# Nanobody substitutions against a YbaB/EbfC family protein

The target was a nucleoid-associated protein of the YbaB/EbfC family from Candidatus Ryanbacteria.

Target sequence: MRETCVFRNSKYSIKIMFDKLKDMYQMQKQAREMQALLGAERAVGSSKDGVIQITLSGSFDVVDVVVTDGAQLTKDVVQKDIKEAFTDAQQKVKGILMQKFKGMV

Starting nanobody, numbered sequentially rather than by an antibody scheme: EVQLVESGGGVVQPGRSLRLSCAASGFTSRNAISHWVRQAPGKGLEWIGNIMIFGLTFYNPSLKSLVTISRDDSTNTLYLQMNSLRAEDTAIYYCARFAFFGGGPDKDENSWGKGTLVTVSS

Modelled complex:
Amino acid sequence: MRETCVFRNSKYSIKIMFDKLKDMYQMQKQAREMQALLGAERAVGSSKDGVIQITLSGSFDVVDVVVTDGAQLTKDVVQKDIKEAFTDAQQKVKGILMQKFKGMV
Amino acid sequence: EVQLVESGGGVVQPGRSLRLSCAASGFTSRNAISHWVRQAPGKGLEWIGNIMIFGLTFYNPSLKSLVTISRDDSTNTLYLQMNSLRAEDTAIYYCARFAFFGGGPDKDENSWGKGTLVTVSS
Repeated sequence: MRETCVFRNSKYSIKIMFDKLKDMYQMQKQAREMQALLGAERAVGSSKDGVIQITLSGSFDVVDVVVTDGAQLTKDVVQKDIKEAFTDAQQKVKGILMQKFKGMV
Repeated sequence: EVQLVESGGGVVQPGRSLRLSCAASGFTSRNAISHWVRQAPGKGLEWIGNIMIFGLTFYNPSLKSLVTISRDDSTNTLYLQMNSLRAEDTAIYYCARFAFFGGGPDKDENSWGKGTLVTVSS
């Protein structure tokens, strides 16, 4: 399939479209690079009774959940401990991010 | 369908403040990372800042003293407060959702509004 002089106009239009996409692509690429950098951070949150630990990444993804051996797990205990462990981990991640990027805070 | 609609733009005198709004629909903005971005005439895109899940905000260091980003969860609306506006702040202002923290693989995570024009002029 051969391209003609009409495709020179198509190349020019494609270049304009790629320049616009390139600007948007570069911003999204920068955001992904920042996300990867933050995703390497870890924080462990614990429930107040020490029964449940939740590990969050710097991207606030749950990386791990640990329940202490031999713990008695009632519904009320589990619900309370999950809330406490997650809140603790969340606050620690916020602290890490605020310190790491304090020039942007 | 994911939609972001900016409003609040217009002509404003130098030195004044202006608050822009971004009405979000088709997703819960509390659970997403949302950004403000601007484009001055004839220029490329400039990132202003973002607001993350749990209310954490980050700003372009060159703009952080002039802007504040906030979110009203009850109305699913994002705000950009701009202070001490100057002629160089004339731009089209966009709100956008794209993966910065905790993004999934779905291409629908990348959405841009149509923008609202701010003109700083005496």

All structures and binding outcomes described here were computed, and none was measured.

## 1. L56->Y and G103->A

The predicted grip of the L56->Y, G103->A variant was far looser than that of the starting design. In CDR2, L56 had rested against target L97 and M98, while binder G103 in CDR3 had no stable contact. No reliable pose emerged. A larger, more polar tyrosine may have suited that greasy patch poorly, although the alanine could also have altered CDR3. The starting sequence remained the working design.

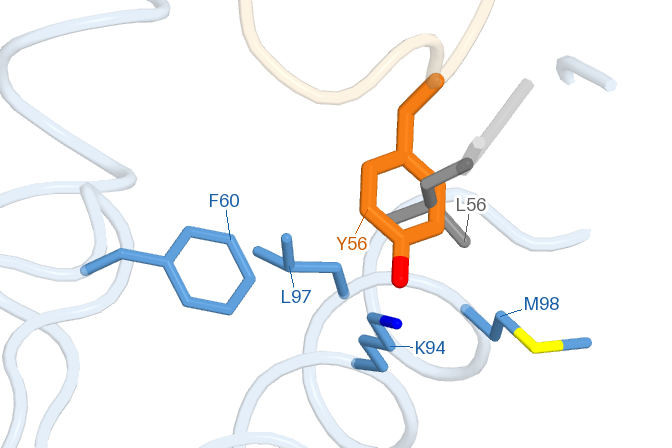
L56->Y is shown with the old side chain in gray, the new one in orange and target F60, K94, L97 and M98 in blue. In every panel, a dashed line is a polar contact in that particular model; the text follows the consensus of the predictions, so the two can differ.

## 2. L56->F and F98->Y

Introduced together, L56->F and F98->Y were a large setback for predicted binding. Binder F98 in CDR3 had lain against target M27, Q28 and A31, but the variant could not be placed with confidence. Both substitutions enlarged side chains already touching target helices, so crowding at either site was plausible.

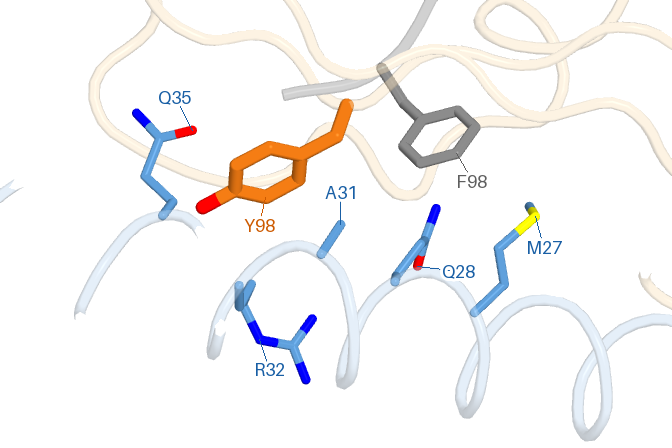
F98->Y is shown beside target M27, Q28, A31, R32 and Q35.

## 3. F54->T and Y59->I

Against the target, the F54->T, Y59->I variant was predicted to perform far worse than the working design. Binder F54 had nestled among target F60, F86, Q90 and K94, with a backbone hydrogen bond to K94. Binder Y59 had bonded to target M104, backbone to backbone. The new pose was uncertain, leaving open whether lost aromatic packing or a distorted CDR2 backbone was responsible.

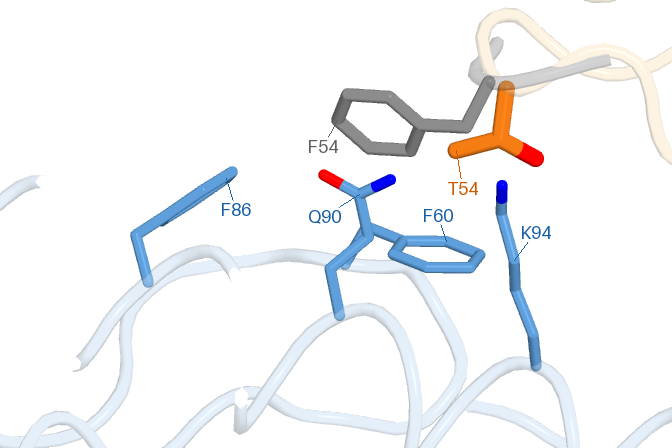
F54->T is overlaid on the earlier pose, with target F60, F86, Q90 and K94.

## 4. F54->Y and N110->S

With F54->Y and N110->S, the modelled grip was about as tight as before. Binder Y54 kept target F60, Q90 and K94 but lost F86 and the backbone bond to K94. In CDR3, S110 touched target Q28 as asparagine had, and added a hydrogen bond to it. Binder W112 also bonded to Q28, and binder E46 reached target K20. Gains and losses may have cancelled, and neither substitution was kept.

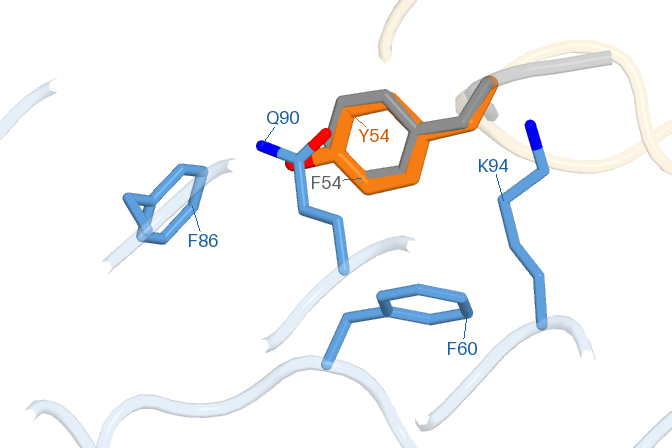
F54->Y is shown among target F60, F86, Q90 and K94.

## 5. F101->Y and D106->G

In the binder's CDR3, F101->Y and D106->G were an improvement for predicted binding. Position 101 only grazed target Q35 with either ring, and position 106 had no lasting contact before or after. Elsewhere, binder F58 gained packing against target M34 and binder W112 a hydrogen bond to target Q28, while binder K64 stopped packing against target G103. The benefit may have been indirect, through the shape of the loop. Both substitutions entered the working design.

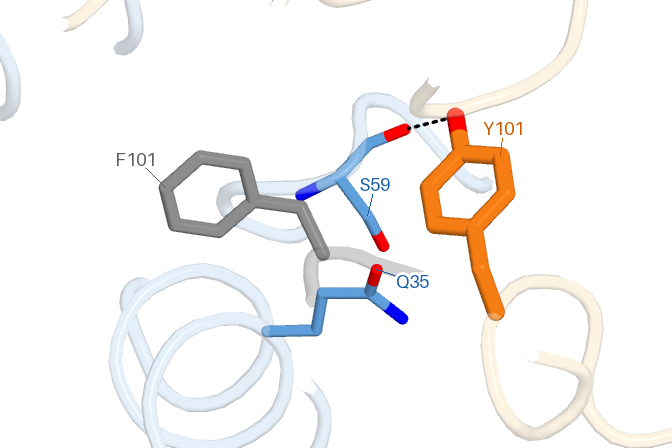
Binder F101->Y is shown near target Q35 and S59.

## 6. F58->Y and Y59->W

The F58->Y, Y59->W variant performed far worse in prediction than the new working design. Binder F58 had occupied a hydrophobic patch formed by target M34, L97, F101, M104 and V105, next to the backbone bond from binder Y59 to M104. No dependable pose was found. Burying a hydroxyl there could have been costly, as could accommodating the bulky tryptophan.

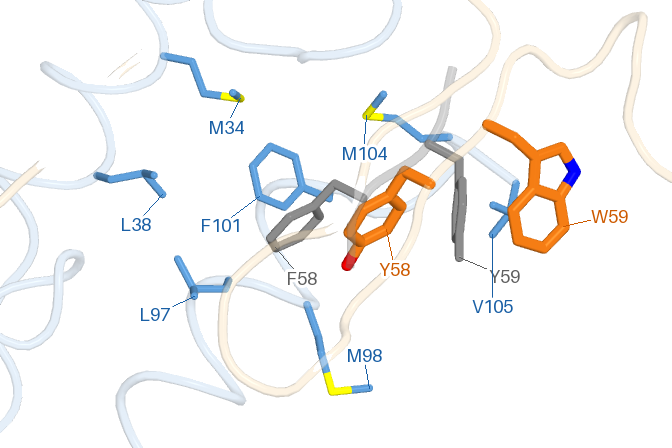
F58->Y and Y59->W are shown with target M34, L38, L97, M98, F101, M104 and V105.

## 7. T57->W and F98->I

The T57->W, F98->I variant's computed grip was much looser. Binder W57 only brushed target M104 and V105, as threonine had. Binder I98 still met target M27, Q28 and A31 but lacked the backbone hydrogen bond that F98 made to Q35. The pose shifted, bringing binder H35 against target M27 and taking binder F100 off Q35. Either substitution might have unseated CDR3.

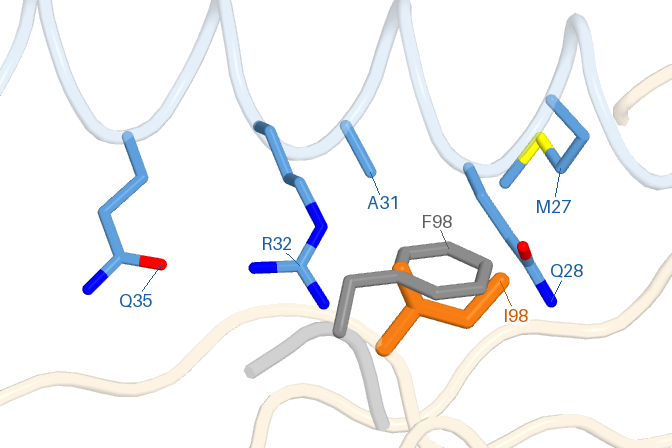
F98->I is shown beside target M27, Q28, A31, R32 and Q35.

## 8. F58->M and Y59->F

Introducing F58->M and Y59->F set predicted binding back sharply. Binder M58 retained target F101 and M104 but gave up M34, L97 and V105, and binder M52 lost target L38. Binder F59 preserved the backbone bond to M104. This suggested that a flexible methionine could not fill the space of the ring, though the two substitutions were not separated.

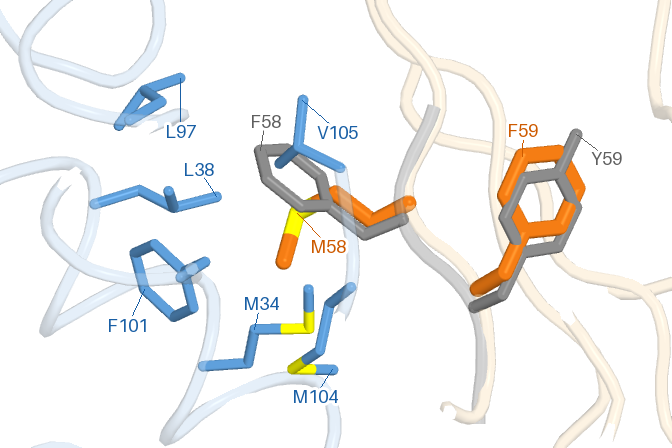
F58->M and Y59->F are shown with target M34, L38, L97, F101, M104 and V105.

## 9. M52->R and F58->L

Against the target, the M52->R, F58->L variant was expected to fare far worse than the working design. Binder M52 had touched target L38, near the patch covered by binder F58. The variant had no trustworthy pose. A charge beside nonpolar residues and a smaller side chain at 58 were both plausible liabilities.

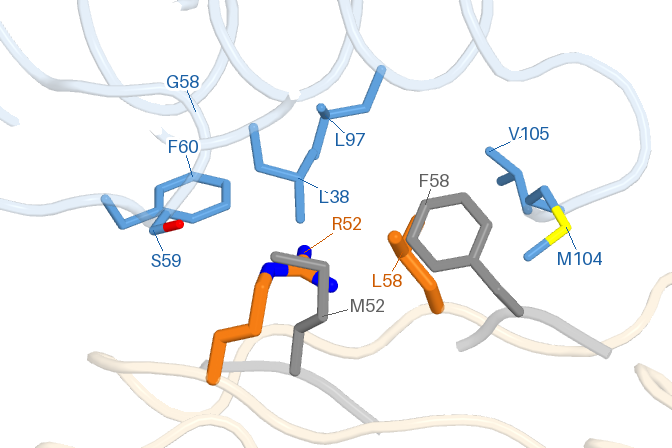
F58->L and M52->R are shown with target residues including L38, F60, L97, M104 and V105.

## 10. F58->Y and F98->S

The predicted grip with F58->Y and F98->S was far looser than before. The binder's two phenylalanines had covered the patch around target M104 and the helix face at M27, Q28 and A31, respectively. Adding polarity to one and removing the other ring probably weakened hydrophobic packing, but the pose was too uncertain to show how.

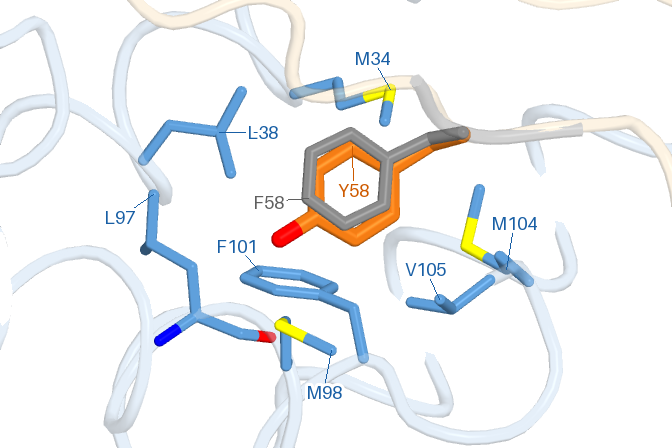
F58->Y is overlaid on the earlier pose, with target M34, L38, L97, M98, F101, M104 and V105.

## 11. R30->S and Y101->F

In this binder, R30->S and the reversion Y101->F were a setback for modelled binding. Position 30 in CDR1 made no persistent contact in either form. Binder F101 sat more firmly against target Q35 than tyrosine had, yet the hydrogen bond from binder W112 to target Q28 disappeared. That bond had arrived with Y101 in variant 5, hinting at indirect support from the tyrosine, although R30->S could also have mattered. The working design kept R30 and Y101.

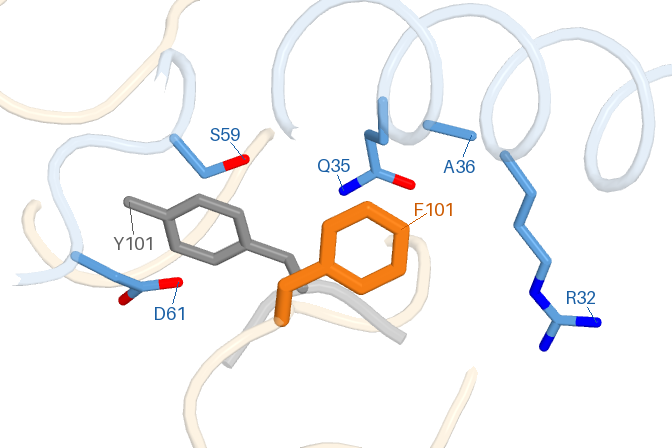
Binder Y101->F is shown near target R32, Q35, A36, S59 and D61.

## 12. F54->H and F58->Y

The F54->H, F58->Y variant was predicted to perform far below the working design. It made both binder rings more polar, one facing target F60, F86, Q90 and K94 and the other the patch around M104, and it gave no credible pose. Every variant containing F58->Y had now fared badly, which cast suspicion on the hydroxyl, though each carried a second substitution.

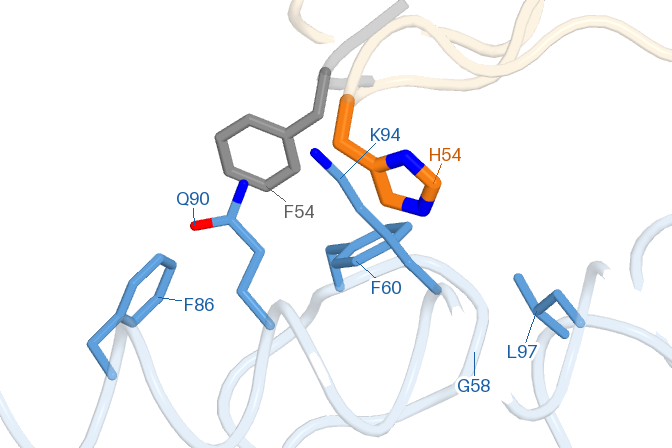
F54->H is overlaid on the earlier pose, with target G58, F60, F86, Q90, K94 and L97.

## 13. H35->S and F98->H

The H35->S, F98->H variant's modelled hold was much weaker. Binder H35 in CDR1 and the backbone of binder F98 had both hydrogen-bonded to target Q35, and the F98 ring had covered M27, Q28 and A31. New contacts could not be assigned reliably. Histidine may have been too polar for that surface, or serine too short to reach Q35.

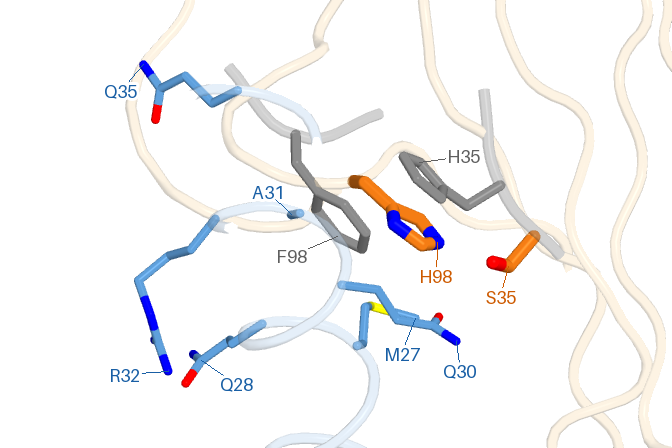
F98->H and H35->S are shown with target M27, Q28, Q30, A31, R32 and Q35.

## 14. H35->N and F54->V

Together, H35->N and F54->V were a roughly neutral change for predicted binding. Binder N35 lost the hydrogen bond to target Q35 and only skimmed it, but the backbone of binder A99 bonded to Q35, perhaps compensating. Binder V54 held target F60 and K94 while releasing F86 and Q90, so a ring at 54 appeared dispensable. Neither substitution was carried forward.

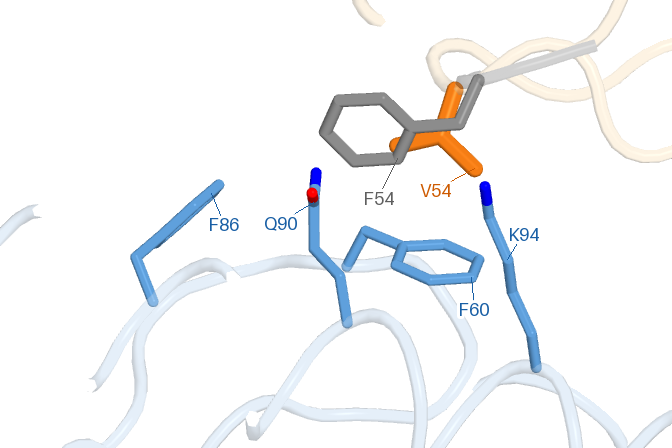
F54->V is shown among target F60, F86, Q90 and K94.

## 15. S34->M and N110->D

Against the target, the S34->M, N110->D variant was computed to perform better than the working design. Binder N110 had simply leaned on target Q28. Aspartate kept that contact and added a hydrogen bond to Q28 and a salt bridge with target R32, while binder A99 gained a backbone bond to target Q35.

Binder position 34 had no steady contact as serine or methionine. Pairing a carboxylate with the arginine was therefore the likelier explanation, though an internal effect of the methionine remained possible. Both substitutions joined the working design.

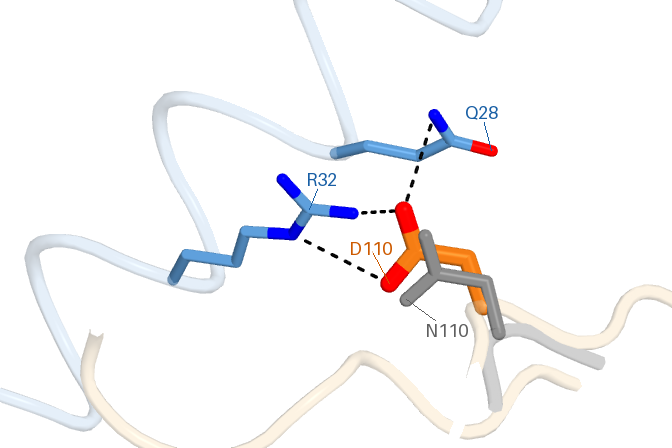
N110->D is shown with target Q28 and R32.

## 16. F98->S and D110->Y

Introduced into that design, F98->S and D110->Y were a severe setback for predicted binding. They removed the binder ring lying on target Q28 and A31 and the carboxylate paired with target R32. No convincing pose remained, and either loss might have loosened CDR3 from this helix.

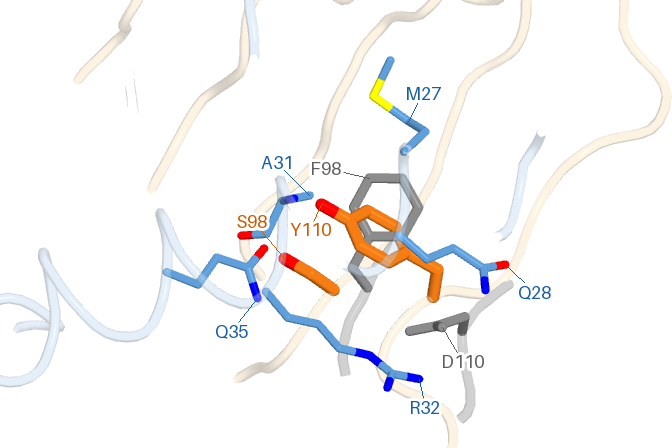
D110->Y and F98->S are overlaid on the earlier pose, with target M27, Q28, A31, R32 and Q35.

## 17. Y101->G and D110->F

The Y101->G, D110->F variant's expected grip was far looser than the working design's. Binder F110 lay against target M27 and Q28 but could form neither the hydrogen bond to Q28 nor the salt bridge with R32. Binder position 101 stayed peripheral, grazing target Q35 instead of A36.

Binder I33 and H35 also lost their interactions with target Q35, and binder E46 left target K20, although binder L56 gained target K94. The added packing apparently did not replace the polar bonds, and glycine may also have made the loop more mobile. Neither substitution was kept.

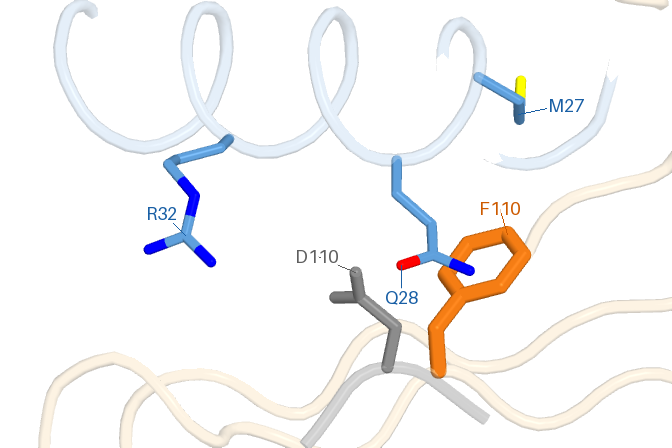
D110->F is shown with target M27, Q28 and R32.

## The resulting design

The best design was variant 15, carrying S34->M, F101->Y, D106->G and N110->D. It was predicted to bind far better than the starting nanobody, and its interface was modelled with confidence.

Final sequence: EVQLVESGGGVVQPGRSLRLSCAASGFTSRNAIMHWVRQAPGKGLEWIGNIMIFGLTFYNPSLKSLVTISRDDSTNTLYLQMNSLRAEDTAIYYCARFAFYGGGPGKDEDSWGKGTLVTVSS

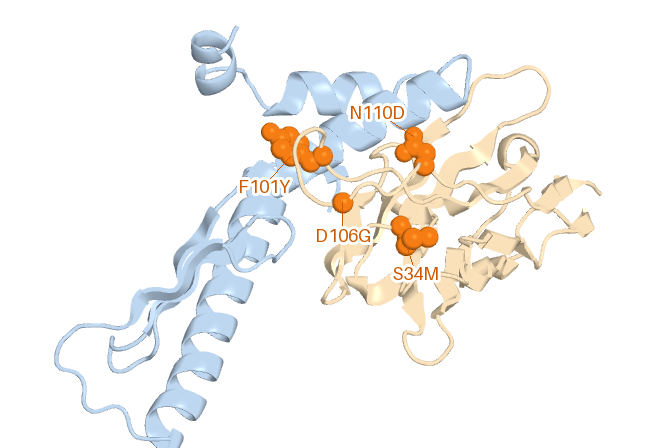
The whole final complex is shown with the target in pale blue, the binder in pale orange and the side chains that differ from the start as orange spheres.

## What the predictions favored

The predictions favored a hydrophobic CDR2. Binder F58 covered target M34, L38, L97, F101, M104 and V105, while binder M52, I53, F54 and L56 gathered around target F60. Position 54 accepted tyrosine or valine in the pairs tried, and binder Y59 held target M104 through its backbone. The nanobody's framework extended this surface, with V37, L45, W47 and W112 against the target stretch from M17 to Q28, though these positions were never varied.

Along the target helix bearing Q28, A31, R32 and Q35, the favored arrangement was phenylalanine at binder position 98 and aspartate at 110, supported by hydrogen bonds from binder W112 to Q28 and from binder H35 and the CDR3 backbone to Q35. Binder M34, Y101 and G106 accompanied the gains with little direct contact, and their separate contributions were unresolved.

The predictions argued against replacing binder F58 or F98, even conservatively, and against an aromatic ring at 56 or 110 or a positive charge at 52. Every variant that altered Y59 also fared badly. Because all substitutions came in pairs, these cautions were strongest at 58 and 98, where large predicted losses recurred with many different partners.